Client: The target is the T9SS type A sorting domain-containing protein from Flavobacterium hydrocarbonoxydans.

Target sequence: MTTKDGQVLQTCNTQLTLKSSYEAKLYPNPVQPGQTITVEADFPAEELETLQISIYSLSGKLIKTLKTSTSKTEIALPQATEGSTYLVLLQTANIKKSLKVIVNK

Starting nanobody, numbered sequentially: QVQLVESGGGLVQPGGSLRLSCAASGFTLSSHANYWVRQAPGKGPEWLSHMSAGSNSAKYTDSVKGRFTISRDNAKNTLYLQMNSLKPDDTAVYYCVAYPDTPSASSYWGQGTQVTVSS

A model of the two together, with the target as the first chain:
């Protein structure tokens, strides 16, 4: 739901957020070509054991893929990565999540 | 609770048609970028088609352009994929994916619906 920053809500609102779909995030975003991004996956440990992270262009071209078992993964972007928006797919046995990353020119 | 549920898959002969549906709950589809993604056995995912947030313009990959049509019914909060002239190569699990308008937030994925094109 909305969780951005408890933004504006007055008083009686609680900050409780149900984990109905496991969360992931990526930073820095935007990032410079050839630099490292960090992907965080707030997933159960048993799901992390099968975690695969893949980066695709918007046209579907695979840029990079790797397997990891940790909740925090540093990924070096290839120097030839062109400035644009890319899709980062996080996939486990039972979880699929994706993130957008913007690579500066 | 946010949920995407695909339906409409099944077995169909080459040249046939199917209409996939993706019902969303817990959020408004039109405030998100909406994609159809398929994954065939032993292959990587393929982002086939999408509609941008707040827009009814649609984009397609070359492999499905002219055969598949993405659409959205905002009153029903449902995304559709009309698939015509189906080929065996279209056999895959088809997923509905929604990207929040917040750059740091992850996407929502459905569980997928199987489409099998075989004689």
């Amino acid at each position: 739901m909305t969780t951005k920053d408890g933004q504006v809500l007055q008083t009686c609102n609680t900050q409780l957020t149900l984990k109905s779909s496991y969360e992931a995030k990526l930073y820095p975003n935007p990032v410079q070509p050839g630099q490292t991004i960090t992907v965080e996956a707030d997933f159960p440990a048993e799901e992390l054991e099968t975690l695969q992270i893949s980066i695709y262009s918007l046209s579907g071209k695979l840029i990079k893929t790797l397997k990891t078992s940790t909740s925090k993964t540093e990924i070096a972007l290839p120097q030839a990565t062109e400035g644009s928006t890319y899709l980062v797919l996080l996939q486990t046995a039972n979880i699929k999540k994706s993130l957008k990353v913007i690579v500066n020119k | 609770q946010v949920q995407l549920v695909e339906s409409g898959g099944g077995l169909v002969q080459p040249g046939g048609s199917l209409r996939l549906s993706c019902a969303a709950s817990g959020f408004t589809l039109s405030s998100h970028a909406n994609y159809w993604v398929r994954q065939a056995p032993g292959k990587g995912p393929e982002w086939l088609s999408h509609m941008s947030a707040g827009s009814n313009s649609a984009k397609y990959t070359d492999s499905v352009k002219g055969r598949f049509t993405i659409s959205r019914d905002n009153a029903k909060n449902t995304l559709y994929l009309q698939m015509n002239s189906l080929k065996p190569d279209d056999t895959a699990v088809y997923y509905c994916v929604a990207y929040p308008d917040t750059p740091s937030a992850s996407s929502y994925w459905g569980q997928g619906t199987q489409v099998t094109v075989s004689s």

Consultant: All structures and changes in binding here are computed, not measured.

Client: The first design makes Y99H and S107A in CDR3. Tyr99 lies against the target's Leu87 and Ser98 to Lys100, hydrogen-bonding to Ser98, while Ser107 bonds to the target's Lys97 and Ser98. Is its predicted binding weaker than the starting nanobody's, or stronger?

Consultant: Stronger, by prediction, so it becomes the parent. His99 keeps tyrosine's contacts, and Ala107 retains only the backbone pairing with Ser98. The binder's Tyr35 and Pro103 newly reach the target's Leu87 and Ile102. Smaller side chains may seat better against this strand, but neither mutation can be credited alone.

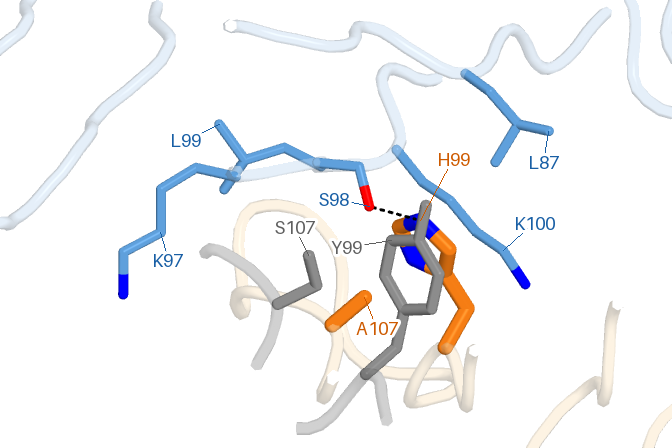
Y99H and S107A by the target's Leu87 and Lys97 to Lys100, with old side chains gray, new ones orange and target residues blue. The close-ups each come from a single predicted structure, whose polar contacts are dashed; a bond that most other predictions lack is treated as absent in the text.

Client: Next are P103N, S104I, S106Y and A107Y. Pro103 rests on the target's Ile102, Ser104 and Ser106 graze the strand around its Leu99, and Ala107 pairs with its Ser98. Is this set deleterious?

Consultant: Yes, severely, by prediction, and no reliable complex emerges. Tyrosine at 107 may crowd the backbone pairing, though any of the four could be responsible.

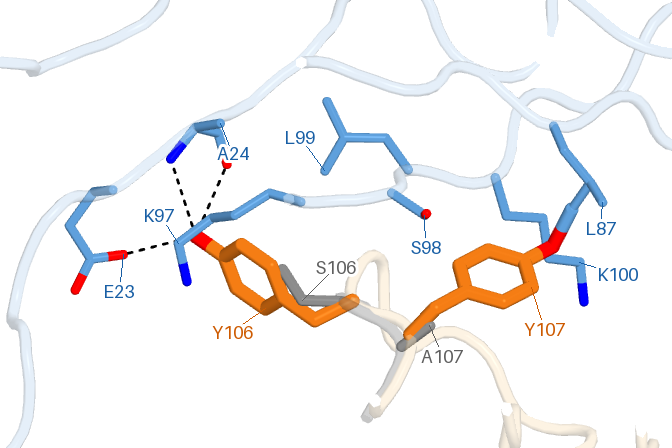
S106Y and A107Y near the target's Glu23, Ala24, Leu87 and Lys97 to Lys100.

Client: His99 sits on the target's Leu87 and Leu99 and bonds to its Ser98. Is H99N a gain-of-affinity mutation?

Consultant: No, predicted affinity falls sharply, with no convincing pose. Asparagine can hydrogen-bond, but probably cannot fill the space a ring does.

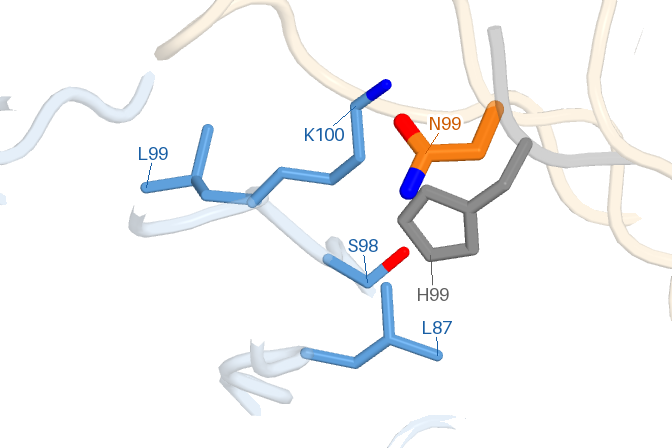
H99N beside the target's Leu87, Ser98, Leu99 and Lys100.

Client: Ser106 only brushes the target's Lys97, Ser98 and Leu99. Which direction does binding move with S106L?

Consultant: Far upward in the prediction, making this the new parent. Leu106 settles against Lys97 and Leu99. Lysine's stem is hydrocarbon, so the two likely offer a greasy patch that serine left exposed.

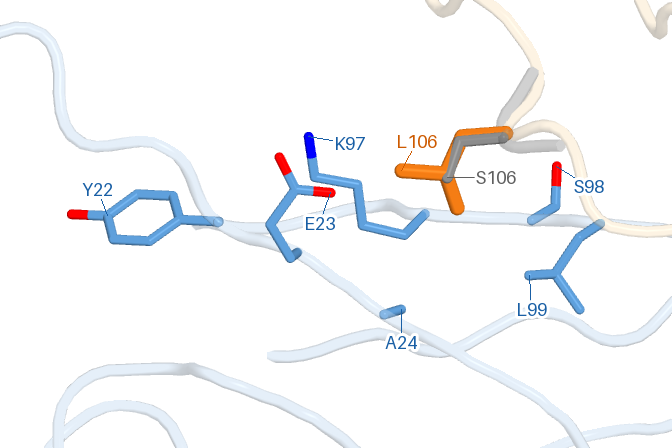
S106L with the target's Tyr22 to Ala24 and Lys97 to Leu99.

Client: Ser104 now hydrogen-bonds to the target's Asn29, and Ala105 skims its Ser98 and Leu99. If the parent acquired S104P and A105L, where would predicted binding move?

Consultant: Downward, most likely. Leu105 packs against the target's Lys100 and Ile102 and pairs with the Lys100 backbone, but the binder's Pro103 loses those same partners. The Asn29 bond goes too. The loop seems to rearrange unprofitably, so the parent stays.

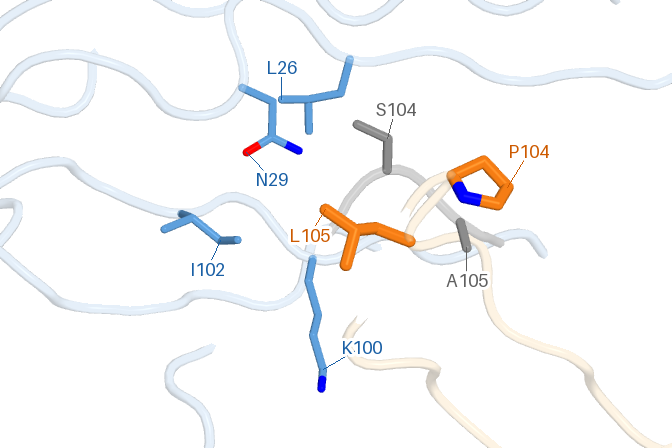
S104P and A105L near the target's Leu26, Asn29, Lys100 and Ile102.

Client: Before I order A105L alone, at that same lightly touching position, does it hurt binding?

Consultant: No, it is predicted to be essentially neutral, and the parent is unchanged. Leucine makes as little contact as alanine did. That suggests the previous loss needed Pro104, alone or together with Leu105.

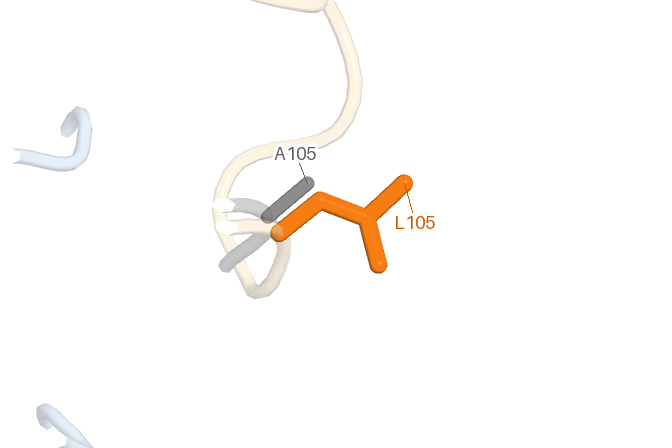
A105L, with no target residue close enough to draw.

Client: The backbone of the binder's Pro100 hydrogen-bonds to the target's Lys100. Is the P100Q design predicted to bind weaker than the parent, or stronger?

Consultant: Much weaker, by prediction, with no dependable pose. Glutamine has the same backbone carbonyl, so what matters may be proline's ring holding CDR3 in shape.

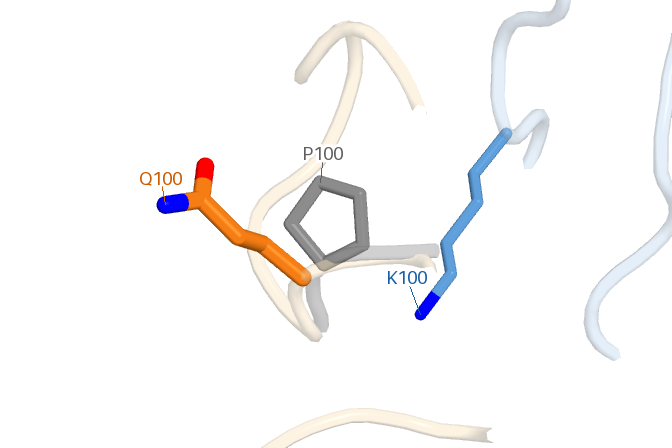
P100Q beside the target's Lys100.

Client: Now S30Y, H32N and A33D in CDR1, plus A105L. The three CDR1 residues have no lasting target contact, and Ala105 has very little. Is the combination deleterious?

Consultant: No, it is predicted to be advantageous, and all four carry forward. Asp33 forms a salt bridge with the target's Lys100, while Tyr30 and Asn32 stay clear and Leu105 remains marginal. The binder's Pro103 gives up its backbone bond to Lys100 and gains contact with the target's Asn29. The charge pair is the likeliest cause, though this design does not isolate it.

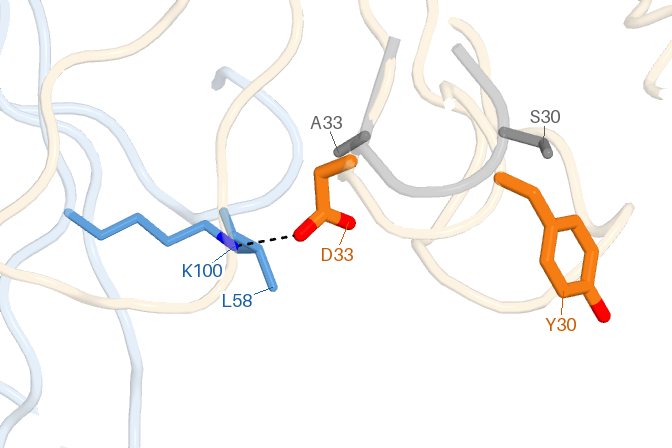
A33D and S30Y with the target's Leu58 and Lys100.

Client: Consider H50R, P100A, D101E and P103L. His50 in CDR2 touches the target's Leu58, Pro100 and Asp101 bond to its Lys100, and Pro103 meets its Asn29 and Ile102. Is this a gain in affinity?

Consultant: No, computed affinity drops steeply, and the binder has no trustworthy placement. Removing two prolines may loosen CDR3, and the longer glutamate may misplace Asp101's salt bridge, but the effects cannot be separated.

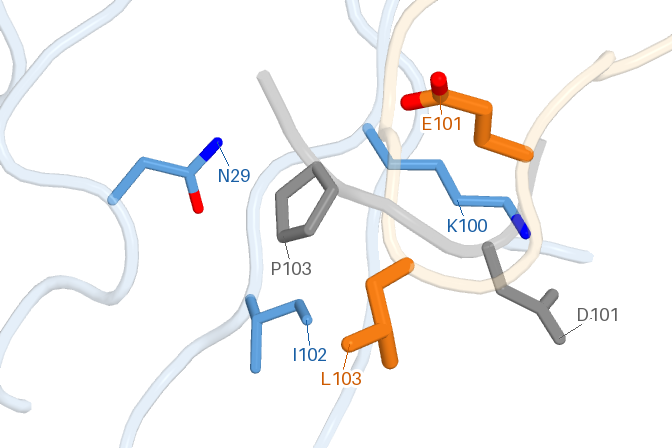
P103L and D101E, overlaid on the earlier design's pose, near the target's Asn29, Lys100 and Ile102.

Client: Leu106 lies against the target's Ala24, Lys97 and Leu99. Which way does binding move with L106Y?

Consultant: Upward, by prediction, and this becomes the parent. Tyr106 still covers Lys97 and Leu99 and adds hydrogen bonds to the target's Glu23 and Ala24 backbone. A ring tipped with a hydroxyl seems to suit a greasy patch with a polar rim. The binder's His99 also gains a backbone bond to the target's Lys100, while its Trp109 loses a bond to Ser98.

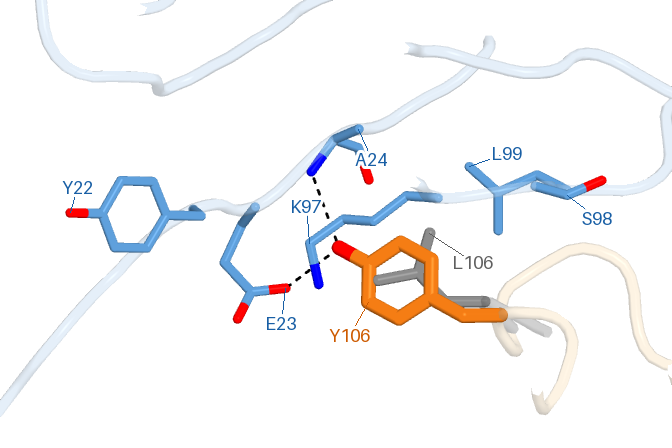
L106Y among the target's Tyr22 to Ala24 and Lys97 to Leu99.

Client: Suppose the parent acquired P100Y, replacing the proline whose backbone bonds to the target's Lys100. Where would modelled binding go?

Consultant: Far downward, most likely, with no credible complex. An aromatic ring does no better than glutamine, which again points to proline's constraint on the backbone.

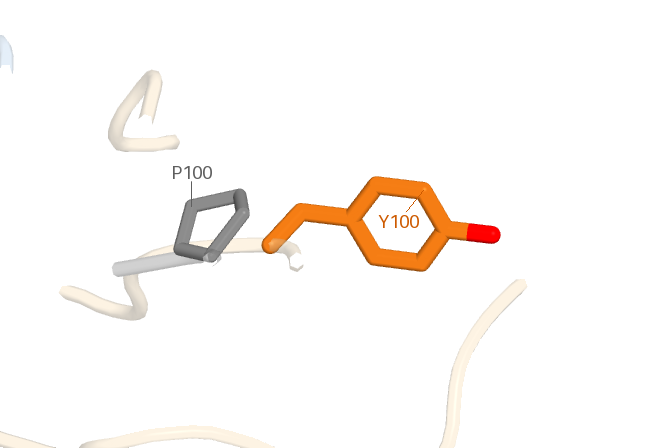
P100Y overlaid on the earlier design's pose, with no target residue near enough to show.

Client: Ala107 pairs backbone to backbone with the target's Ser98. Before A107H goes on the order sheet, does it hurt?

Consultant: Yes, predicted binding suffers badly, and the pose becomes uncertain. Serine and alanine both fit here, whereas both designs with a ring lose the pose. Bulk probably pushes the paired backbones apart.

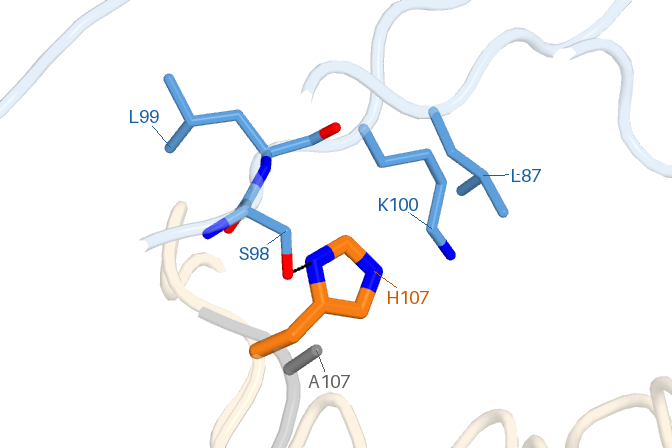
A107H next to the target's Leu87, Ser98, Leu99 and Lys100.

Client: Take P100V with Y106F. Pro100 bonds to the target's Lys100, and Tyr106 to its Glu23 and Ala24. Is binding expected to be weaker than the parent's, or stronger?

Consultant: Much weaker in the prediction, and without a settled pose. Phenylalanine lacks the hydroxyl, but leucine held the complex without one. Losing the proline is the stronger suspect.

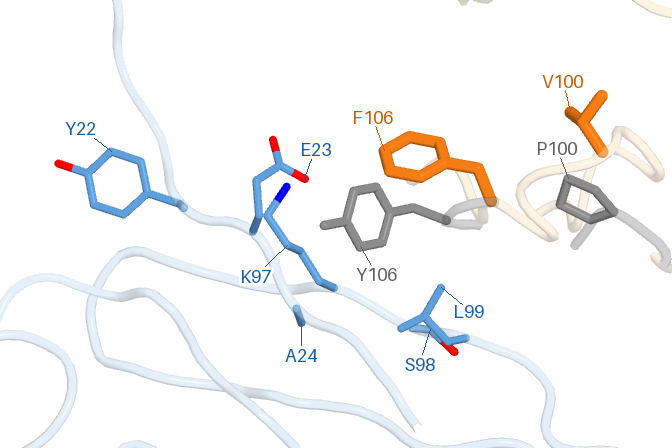
Y106F and P100V, overlaid on the earlier design's pose, with the target's Tyr22 to Ala24 and Lys97 to Leu99.

Client: Tyr35 in CDR1 leans on the target's Leu87 and hydrogen-bonds to the backbone of its Leu58. Is Y35N deleterious?

Consultant: Yes, strongly so in the prediction, which finds no reliable binding mode. Asparagine is probably too short to cover Leu87 and reach that backbone.

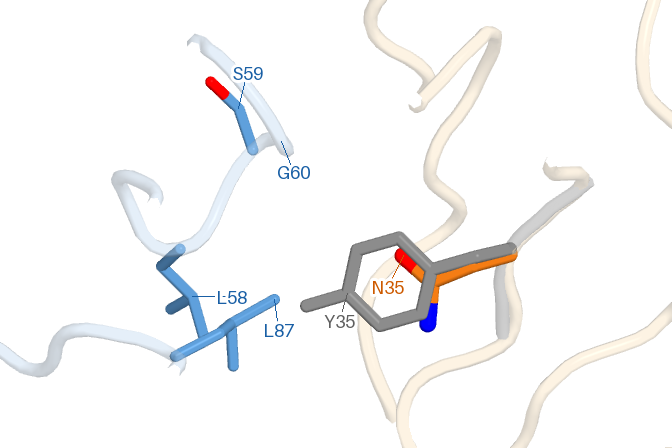
Y35N, overlaid on the earlier design's pose, near the target's Leu58, Ser59, Gly60 and Leu87.

Client: Tyr106 spans the target's Glu23, Ala24, Lys97 and Leu99. Is the reversion Y106S a gain-of-affinity mutation?

Consultant: No, it reduces predicted affinity. Serine keeps only the Leu99 contact, and the binder's His99 loses its backbone bond to the target's Lys100, although Trp109 regains its bond to Ser98. A hydroxyl apparently needs the ring's reach and surface to be useful here.

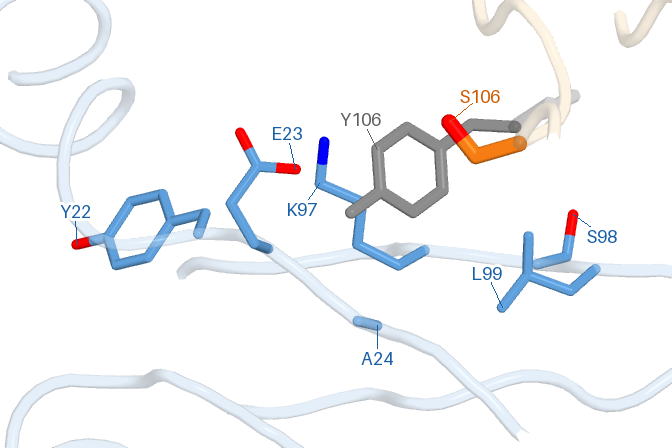
Y106S with the target's Tyr22 to Ala24 and Lys97 to Leu99.

Client: His99 packs against the target's Leu87 and Ser98 to Lys100, bonding to Ser98 and Lys100. Which direction does binding move with H99F?

Consultant: Steeply downward, by prediction. Phe99 touches the same residues but makes neither hydrogen bond, and the binder's Asp101 loses its salt bridge to Lys100. Added contacts from Ala107 and Trp109 to the target's Ser98 do not compensate. Tyrosine and histidine both bonded to Ser98, so the position seems to need a ring with a polar group.

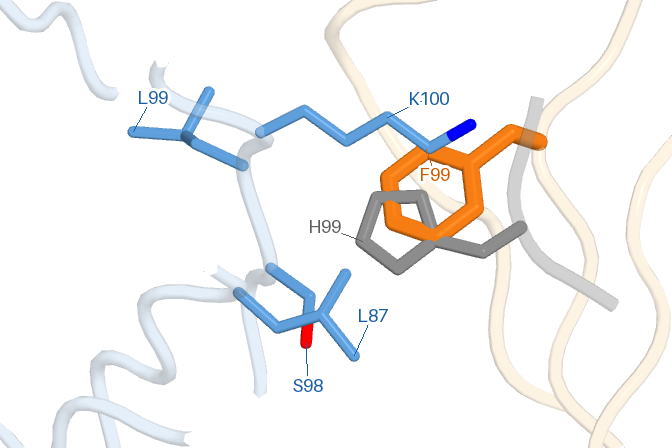
H99F against the target's Leu87, Ser98, Leu99 and Lys100.

Client: What if the parent acquired D33A and H99Q? Asp33 makes a salt bridge with the target's Lys100, and His99 bonds to that lysine and to Ser98.

Consultant: Predicted binding falls a long way, and no clear pose remains. One mutation removes a charge pair and the other a ring. Earlier parents held their pose with Ala33, while Asn99 did not, so I suspect Gln99 more.

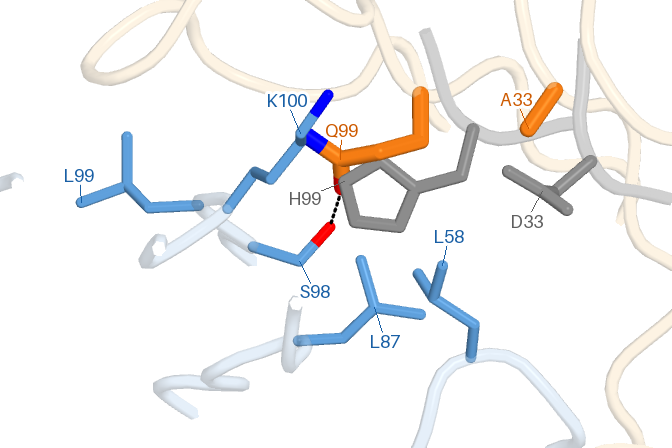
H99Q and D33A near the target's Leu58, Leu87 and Ser98 to Lys100.

Client: Which design is best overall?

Consultant: The parent produced by L106Y. Relative to the start, it carries S30Y, H32N, A33D, Y99H, A105L, S106Y and S107A. It is predicted to bind far better, with a confidently modelled interface.

Final sequence: QVQLVESGGGLVQPGGSLRLSCAASGFTLYSNDNYWVRQAPGKGPEWLSHMSAGSNSAKYTDSVKGRFTISRDNAKNTLYLQMNSLKPDDTAVYYCVAHPDTPSLYAYWGQGTQVTVSS

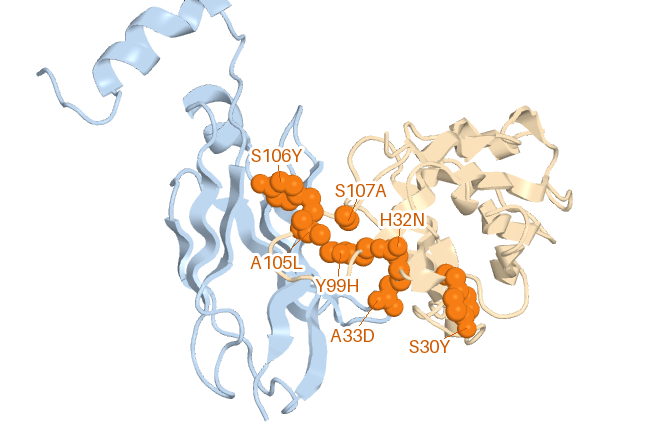
The final complex, with the target pale blue, the binder pale orange and side chains that differ from the start as orange spheres.

Client: So what does this target want from a binder?

Consultant: The predictions favor a binder built along the target's strand from Lys96 to Lys100. In CDR3, that means a hydrogen-bonding ring at 99, proline at 100, and a small residue at 107 so the backbone can pair with the target's Ser98. Position 106 does best with a large side chain over the target's Lys97 and Leu99, especially tyrosine, which also reaches Glu23 and Ala24.

The binder's Asp33 and Asp101 appear to suit the charge of the target's Lys100, and Tyr35 covers its Leu87. The framework residues Pro45, Trp47 and Trp109 pack around the target's Tyr56, Leu87 and Leu89, though no design varies them. Position 105 takes alanine or leucine about equally.

The predictions argue against replacing Pro100, putting bulk at 107, shrinking Tyr35 or Tyr106, adding proline at 104 alongside Leu105, or giving position 99 a side chain that lacks either the ring or the polar group.